# A minibinder for a metal-dependent hydrolase

The target was a metal-dependent hydrolase from unclassified Elusimicrobiota, possibly a single domain of it.

Target sequence: MAACITPKRVNVKPAEAEVKFQRLVSAWAKKIHAEPSRIRFQKMTKKWASCSTAGQITFNTALFAKSRKFQEAVVVHELVHLLVPNHGKLFRSIFLSFVPVGEKIFKGVSC

Starting binder sequence: QSSLTARFRVARSEAAEIERYLRKRARRTGARLDLRKRYDPRTDTYDFAIRFTPAPDENLLRAIEAIPEDLAETYELRIQ

Here is the predicted structure of the unmutated complex.
């Protein structure tokens, strides 16, 4: 009964994590100069994120439970795709310039 | 306003990707990019001369400097 909440708390639990993550994305997008056209959040079974050719980025809601460093690596990885679509030497070097330990974080992990 | 100028040599096979990257950086920041390239058949490379106006902020400069040396050998870079 003490957990009986007001209607306006409906968004606090998942929305609070989402708002915090959106702030993280916005900060990195400004820093990198790579603004996505749209950001979405979905539960995903096989990926941490995806980026469309139109610049929409979808982030897996499972990211909300991951460490800040892991979240940042995923965010930067997707934002760099707006600049360099293919995973080649250019992509890798640009990504690592912002997240130097990023490859270590991603060892054995799908994005 | 100040500008960044740079010159670098790019393998012919990499030149299009590097040019697209630089043009995207300019477009997304609203900067003017003056880019000239000249092919050298003796080395099978392009010699790029670029000027960003205004000069990039620290994060954009880092991203330009992060272009790998084995893709683009930078031999001149100035803020002026």
């Amino acid at each position: 009964m003490a957990a009986c909440i007001t209607p306006k708390r409906v968004n606090v639990k998942p929305a609070e994590a989402e708002v915090k993550f959106q702030r993280l994305v916005s900060a990195w997008a400004k820093k990198i100069h790579a603004e996505p056209s749209r950001i979405r959040f979905q539960k995903m079974t096989k990926k941490w994120a995806s980026c469309s050719t139109a610049g929409q980025i979808t982030f897996n809601t499972a990211l909300f439970a991951k460490s800040r460093k892991f979240q940042e690596a995923v965010v930067v990885h997707e934002l760099v795709h707006l600049l360099v679509p293919n995973h080649g030497k250019l992509f890798r070097s640009i990504f690592l310039s912002f997240v130097p330990v990023g490859e270590k974080i991603f060892k054995g992990v799908s994005c | 306003q100040s500008s960044l100028t740079a010159r670098f040599r790019v393998a012919r096979s990499e030149a299009a990707e590097i040019e697209r990257y630089l043009r995207k950086r300019a477009r997304r920041t609203g900067a003017r990019l003056d880019l000239r390239k000249r092919y050298d058949p003796r080395t099978d490379t392009y010699d790029f001369a670029i000027r960003f106006t205004p000069a990039p902020d620290e994060n954009l400069l880092r991203a330009i400097e992060a272009i790998p040396e084995d893709l683009a050998e930078t031999y001149e870079l100035r803020i002026q």

All structures and binding outcomes here were predicted by a model, and none was measured in the laboratory.

## Around the target's K89 and L90

Round 1 made the replacements E14→D/E69→R in the starting binder, for a large predicted gain. Neither glutamate had kept steady contact with the target. D14, in the binder's first helix, formed a salt bridge with target K89, while R69, in the second, only grazed target S93 and S97. Binder D70 also gained a hydrogen bond to target S93. The new charge pair is a plausible cause, although neither replacement was tested alone. This design became the reference, the one to build on and compare against.

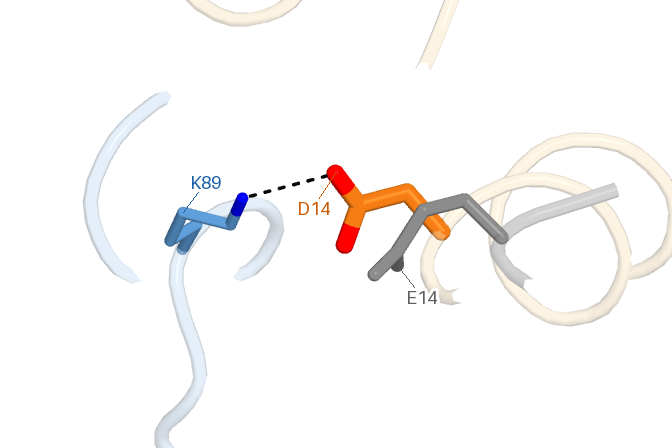
E14→D beside target K89, with the old side chain in gray, the new one in orange and the target residue in blue. Each close-up shows one of several predicted models, with close polar atoms joined by dashes; only those that persist from model to model count as bonds in the text.

Round 2 tried D57→M/L71→Y, which scored far below the reference. In a binder loop, D57 had hydrogen-bonded to target H33, a contact that methionine did not keep. Y71 lay against target K89 and L90 as leucine had, adding a hydrogen bond to the L90 backbone, but binder D14 lost its salt bridge. Either missing polar contact could have mattered, and both replacements were dropped.

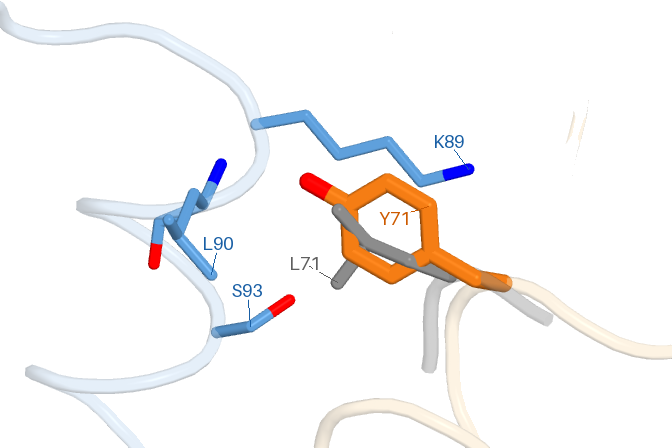
L71→Y with target K89, L90 and S93.

In round 3, E17→D/Y21→F made the design far less likely to bind, by the model, and was discarded. E17 had rested on target L90, which the shorter aspartate hardly reached. F21 covered the same hydrophobic target residues as tyrosine: L83, V84, L90 and I94. The cost may have come from the shorter reach or from the missing hydroxyl.

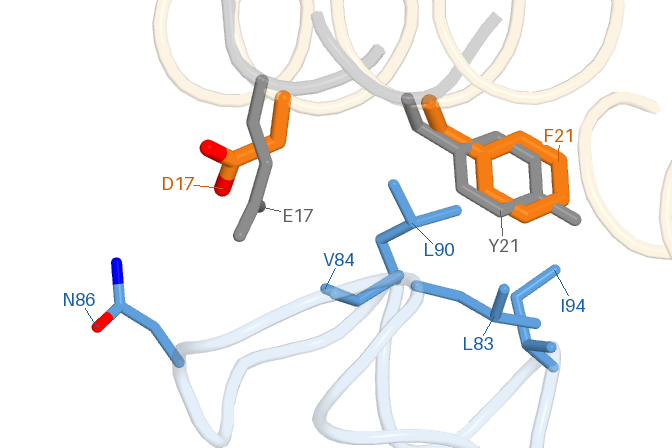
E17→D/Y21→F with target L83, V84, N86, L90 and I94.

Round 4 introduced R25→L/I67→R, and the predicted effect was strongly negative. R25 had hydrogen-bonded to the backbone of target I32 and leaned on target L83, while I67 had touched target L90. The model could not place the variant reliably, leaving no new contacts to read. Losing a hydrogen-bond donor and pushing a charge into a hydrophobic patch are both reasonable suspects. The reference stood.

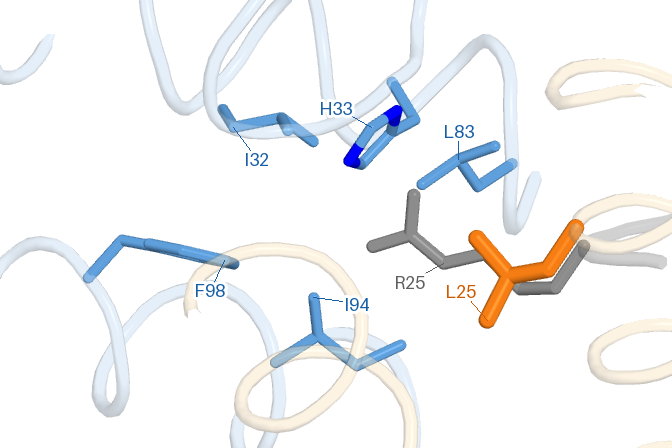
R25→L with target I32, H33, L83, I94 and F98.

## Between the target's H33 and S93

Round 5, T29→Q/D70→Y, brought a large predicted loss and was not kept. Q29 stayed against target H33 and added a hydrogen bond to it. Y70 remained on target S93 but lacked the hydrogen bond that aspartate had made. Both side chains grew, and these polar edges of the interface may have suited smaller ones.

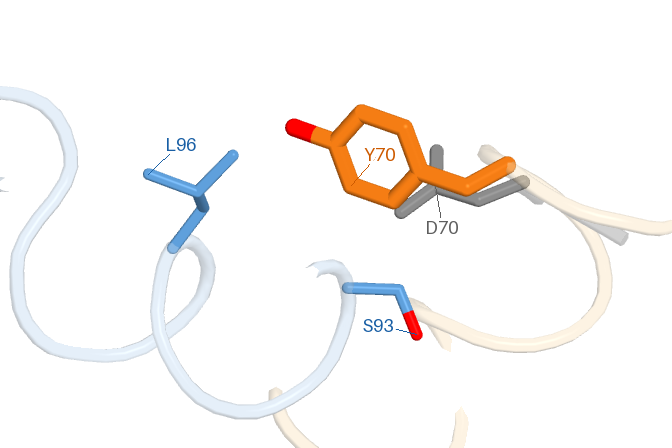
D70→Y near target S93 and L96.

With K24→M/A63→D, round 6 scored far below the reference, which stayed in place. Methionine preserved the contact of K24 with target L83 but not its hydrogen bond to the backbone of target L82. Where A63 had sat on target F98, aspartate now pressed against target I94 and F98. Stripping water from a carboxylate without giving it a partner is costly, which may explain part of the result.

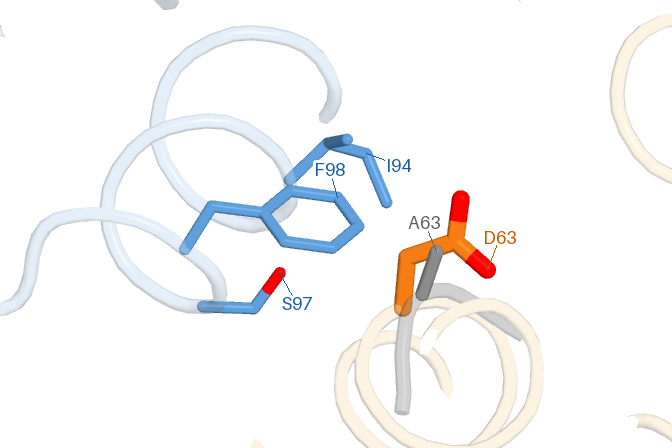
A63→D facing target I94, S97 and F98.

Round 7 tested E76→T, and the prediction hardly moved. Neither residue at this binder strand position made steady contact with the target, so the interface probably felt little difference. E76 was retained.

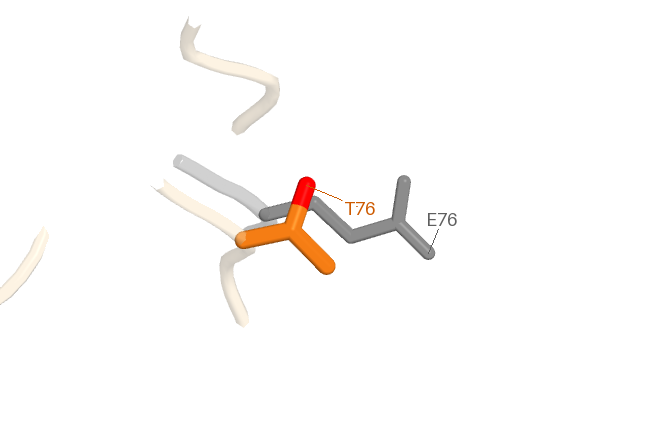
E76→T, with no target residue close enough to draw.

Y21→M, in round 8, produced a large predicted loss. Tyrosine had spanned target L83, V84, L90 and I94, and with methionine the model found no dependable arrangement of the complex. As a lone replacement, this showed that hydrophobic character was not enough here. A flexible chain probably could not stand in for the broad, rigid tyrosine side chain, and Y21 stayed.

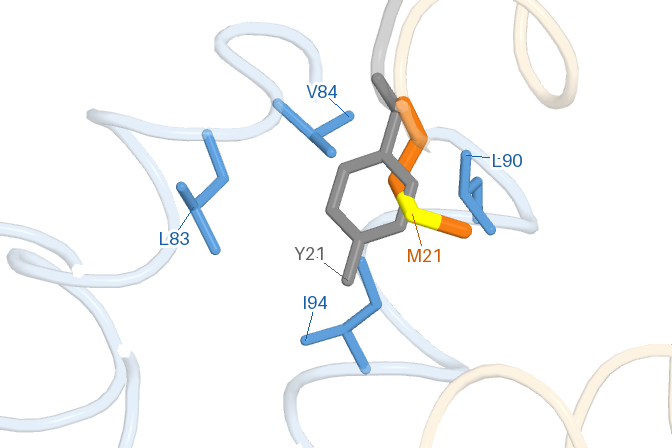
Y21→M with target L83, V84, L90 and I94.

Round 9 lengthened two acids, D57→E/D70→E, and the predicted effect was negative. E57 still hydrogen-bonded to target H33 but no longer nestled against it. E70 gave up the hydrogen bond to target S93 and formed a salt bridge with target R92. Since the charges were unchanged, fit seems the likelier issue, and a new salt bridge was no guarantee of a gain. Both aspartates were kept.

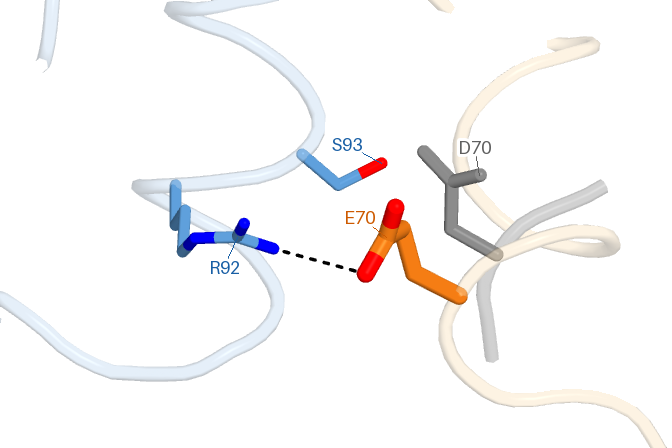
D70→E beside target R92 and S93.

## Around the target's I32 to E35 stretch

Round 10 made the replacement R25→Q, and the design was more likely to bind, by the model. Like arginine, glutamine hydrogen-bonded to the backbone of target I32 and lay against target L83. Around it, binder I18, R28 and L60 gained contacts with target L90, L83 and H33, respectively. Binder Y21 lost touch with target V84 and L90, and binder R28 lost its hydrogen bond to the backbone of target E35. A backbone partner needs no charge, so a compact, neutral side chain may have done the same job while letting its neighbors settle. This design became the reference.

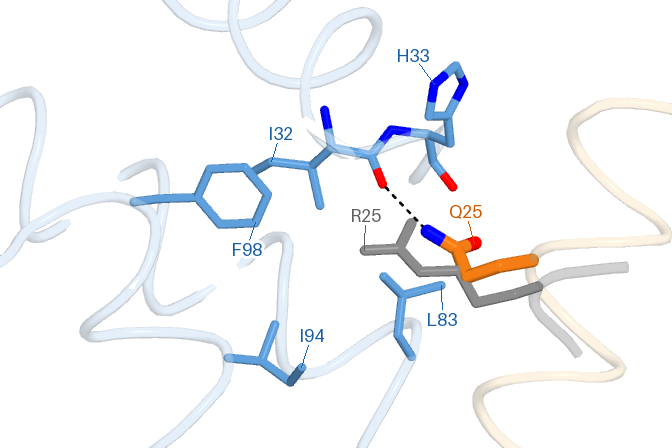
R25→Q with target I32, H33, L83, I94 and F98.

Round 11, R28→K/D57→A, scored below the new reference and was set aside. Lysine kept the contact that arginine had with target L83 and also reached target H33, whereas alanine gave up the hydrogen bond from D57 to that histidine. Suspicion again fell on position 57, though here too it had been changed as part of a pair.

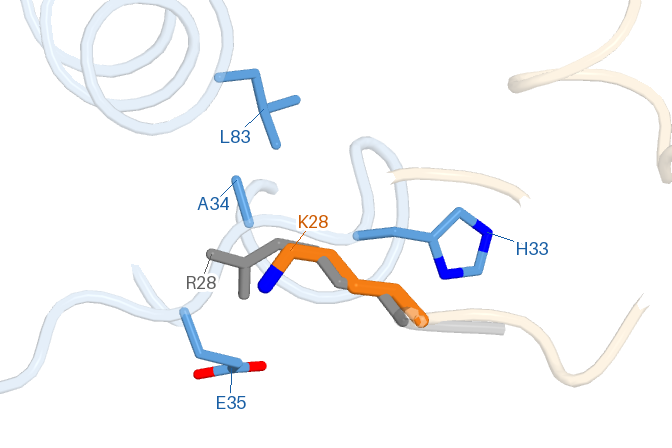
R28→K with target H33, A34, E35 and L83.

Round 12 reversed a charge with E65→R and scored about level with the reference. Although this position lay in the binder's second helix, neither side chain engaged the target steadily, which probably explains the indifference. The replacement was not adopted.

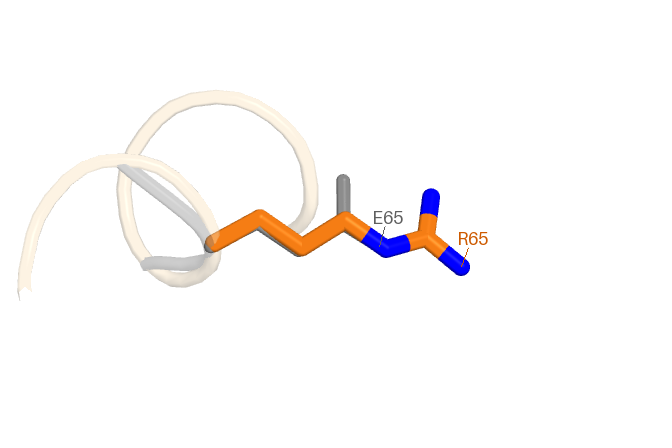
E65→R, with no target residue near enough to be shown.

In round 13, R28→L gave neither a clear predicted gain nor a loss. Leucine rested on target E35 instead of target L83, and binder Y21 regained contact with target V84. Position 28 apparently did not require a positive charge, but the reference kept its arginine.

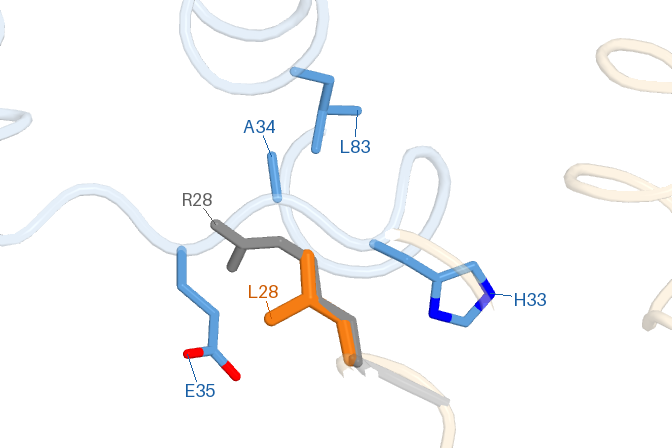
R28→L with target H33, A34, E35 and L83.

Round 14 tried T29→H, which left the design far less likely to bind, by the model. Histidine touched target H33 as threonine had and added a hydrogen bond, but binder L60 lost its contact with that residue. As with glutamine in round 5, a larger side chain and an extra hydrogen bond accompanied a poorer prediction, suggesting that room was limited. T29 remained.

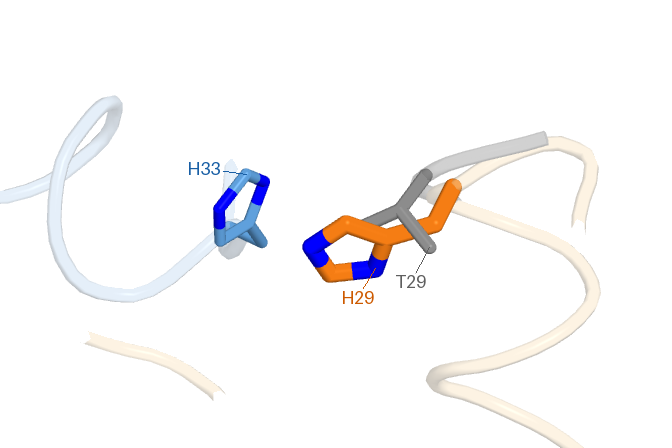
T29→H next to target H33.

## The hydrophobic patch and its surroundings

For Y21→W/L60→Q, in round 15, the predicted effect was strongly negative. Tryptophan added target V84 and L90 to the tyrosine's contacts with target L83 and I94, and Q60 stayed on target H33 as leucine had. However, binder Q25 lost its hold on target I32 and L83, and binder I67 came away from target I94. The bigger ring may have displaced its neighbors, though Q60 could share the blame. Neither replacement was carried forward.

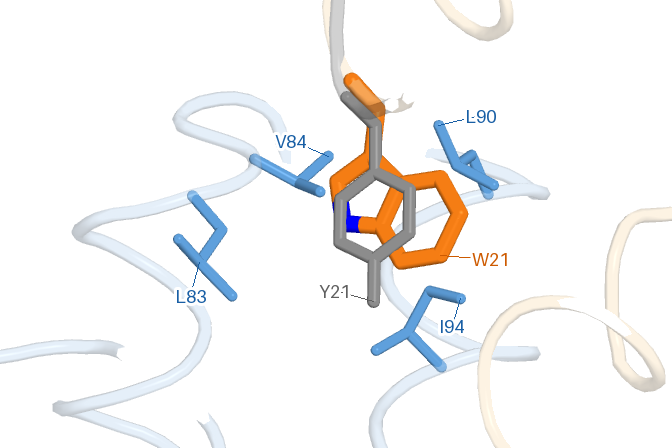
Y21→W with target L83, V84, L90 and I94.

Round 16, D34→E, left the prediction essentially unchanged. This binder strand position had no steady target contact with either acid, so the extra length presumably had nothing to act on. D34 was kept.

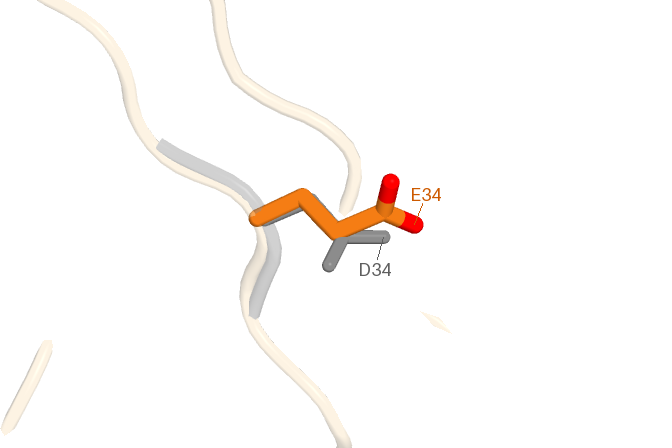
D34→E, with no target residue within drawing range.

Round 17 combined I18→V/L60→K and scored far below the reference. I18 had touched target L90, and L60 had touched target H33. The variant's placement was too uncertain for its contacts to explain the result. Valine may have fallen short of its partner, or lysine may have put a charge in a tight space. Both were rejected.

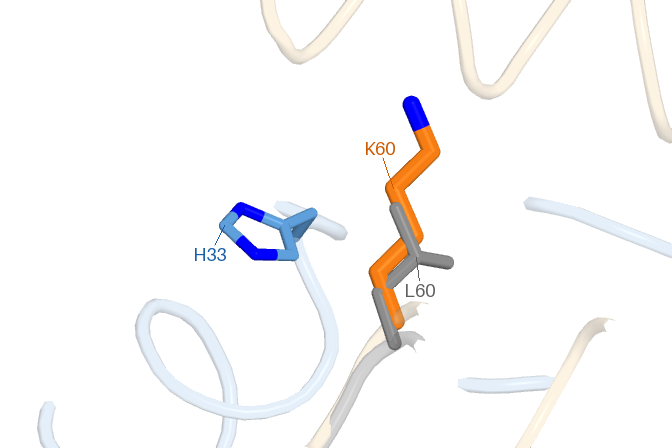
L60→K next to target H33.

Round 18 tested R12→A/R28→L, with a roughly neutral predicted effect. Binder position 12 had no lasting target contact before or after. L28 shifted from target L83 to target E35 and binder Y21 again picked up target V84, repeating round 13. The reference was unchanged.

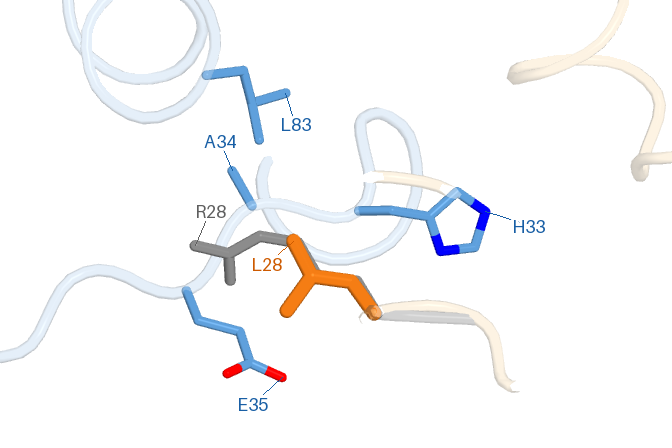
R28→L near target H33, A34, E35 and L83.

## The interface as a whole

The best design was the reference from round 10, carrying E14→D/R25→Q/E69→R. By the model, it was far more likely to bind than the starting design, and its interface was predicted with confidence.

Final binder sequence: QSSLTARFRVARSDAAEIERYLRKQARRTGARLDLRKRYDPRTDTYDFAIRFTPAPDENLLRAIEAIPRDLAETYELRIQ

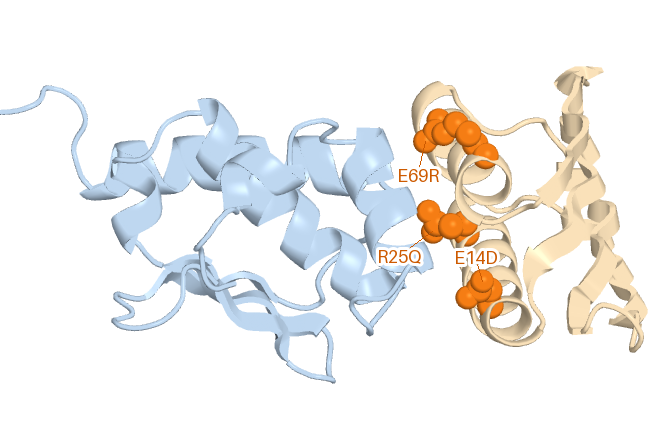
The final complex, with the target in pale blue, the binder in pale orange and the side chains that differ from the start as orange spheres.

The predictions favored a binder that covered the target's L83, L90, I94 and F98 with uncharged, largely hydrophobic side chains. Tyrosine at binder position 21 had the most direct support, while isoleucines at 18 and 67 and alanine at 63 completed the cover.

Around that patch, they favored compact polar residues on the binder: glutamine at 25 for the backbone of target I32, threonine at 29 beside target H33, and aspartates at 14, 57 and 70 for target K89, H33 and S93, respectively. Binder L60 also rested on that histidine. Of these preferences, only those at 25 and 29 were isolated by single replacements. Binder positions 12, 34, 65 and 76 tolerated what was tried, and position 28 accepted leucine.

The predictions argued against methionine at 21 and a larger side chain at 29. On the weaker evidence of paired replacements, they also disfavored other aromatic rings at 21, charges at 60, 63 or 67, and exchanging the aspartates at 57 and 70, even when the exchange offered a new salt bridge.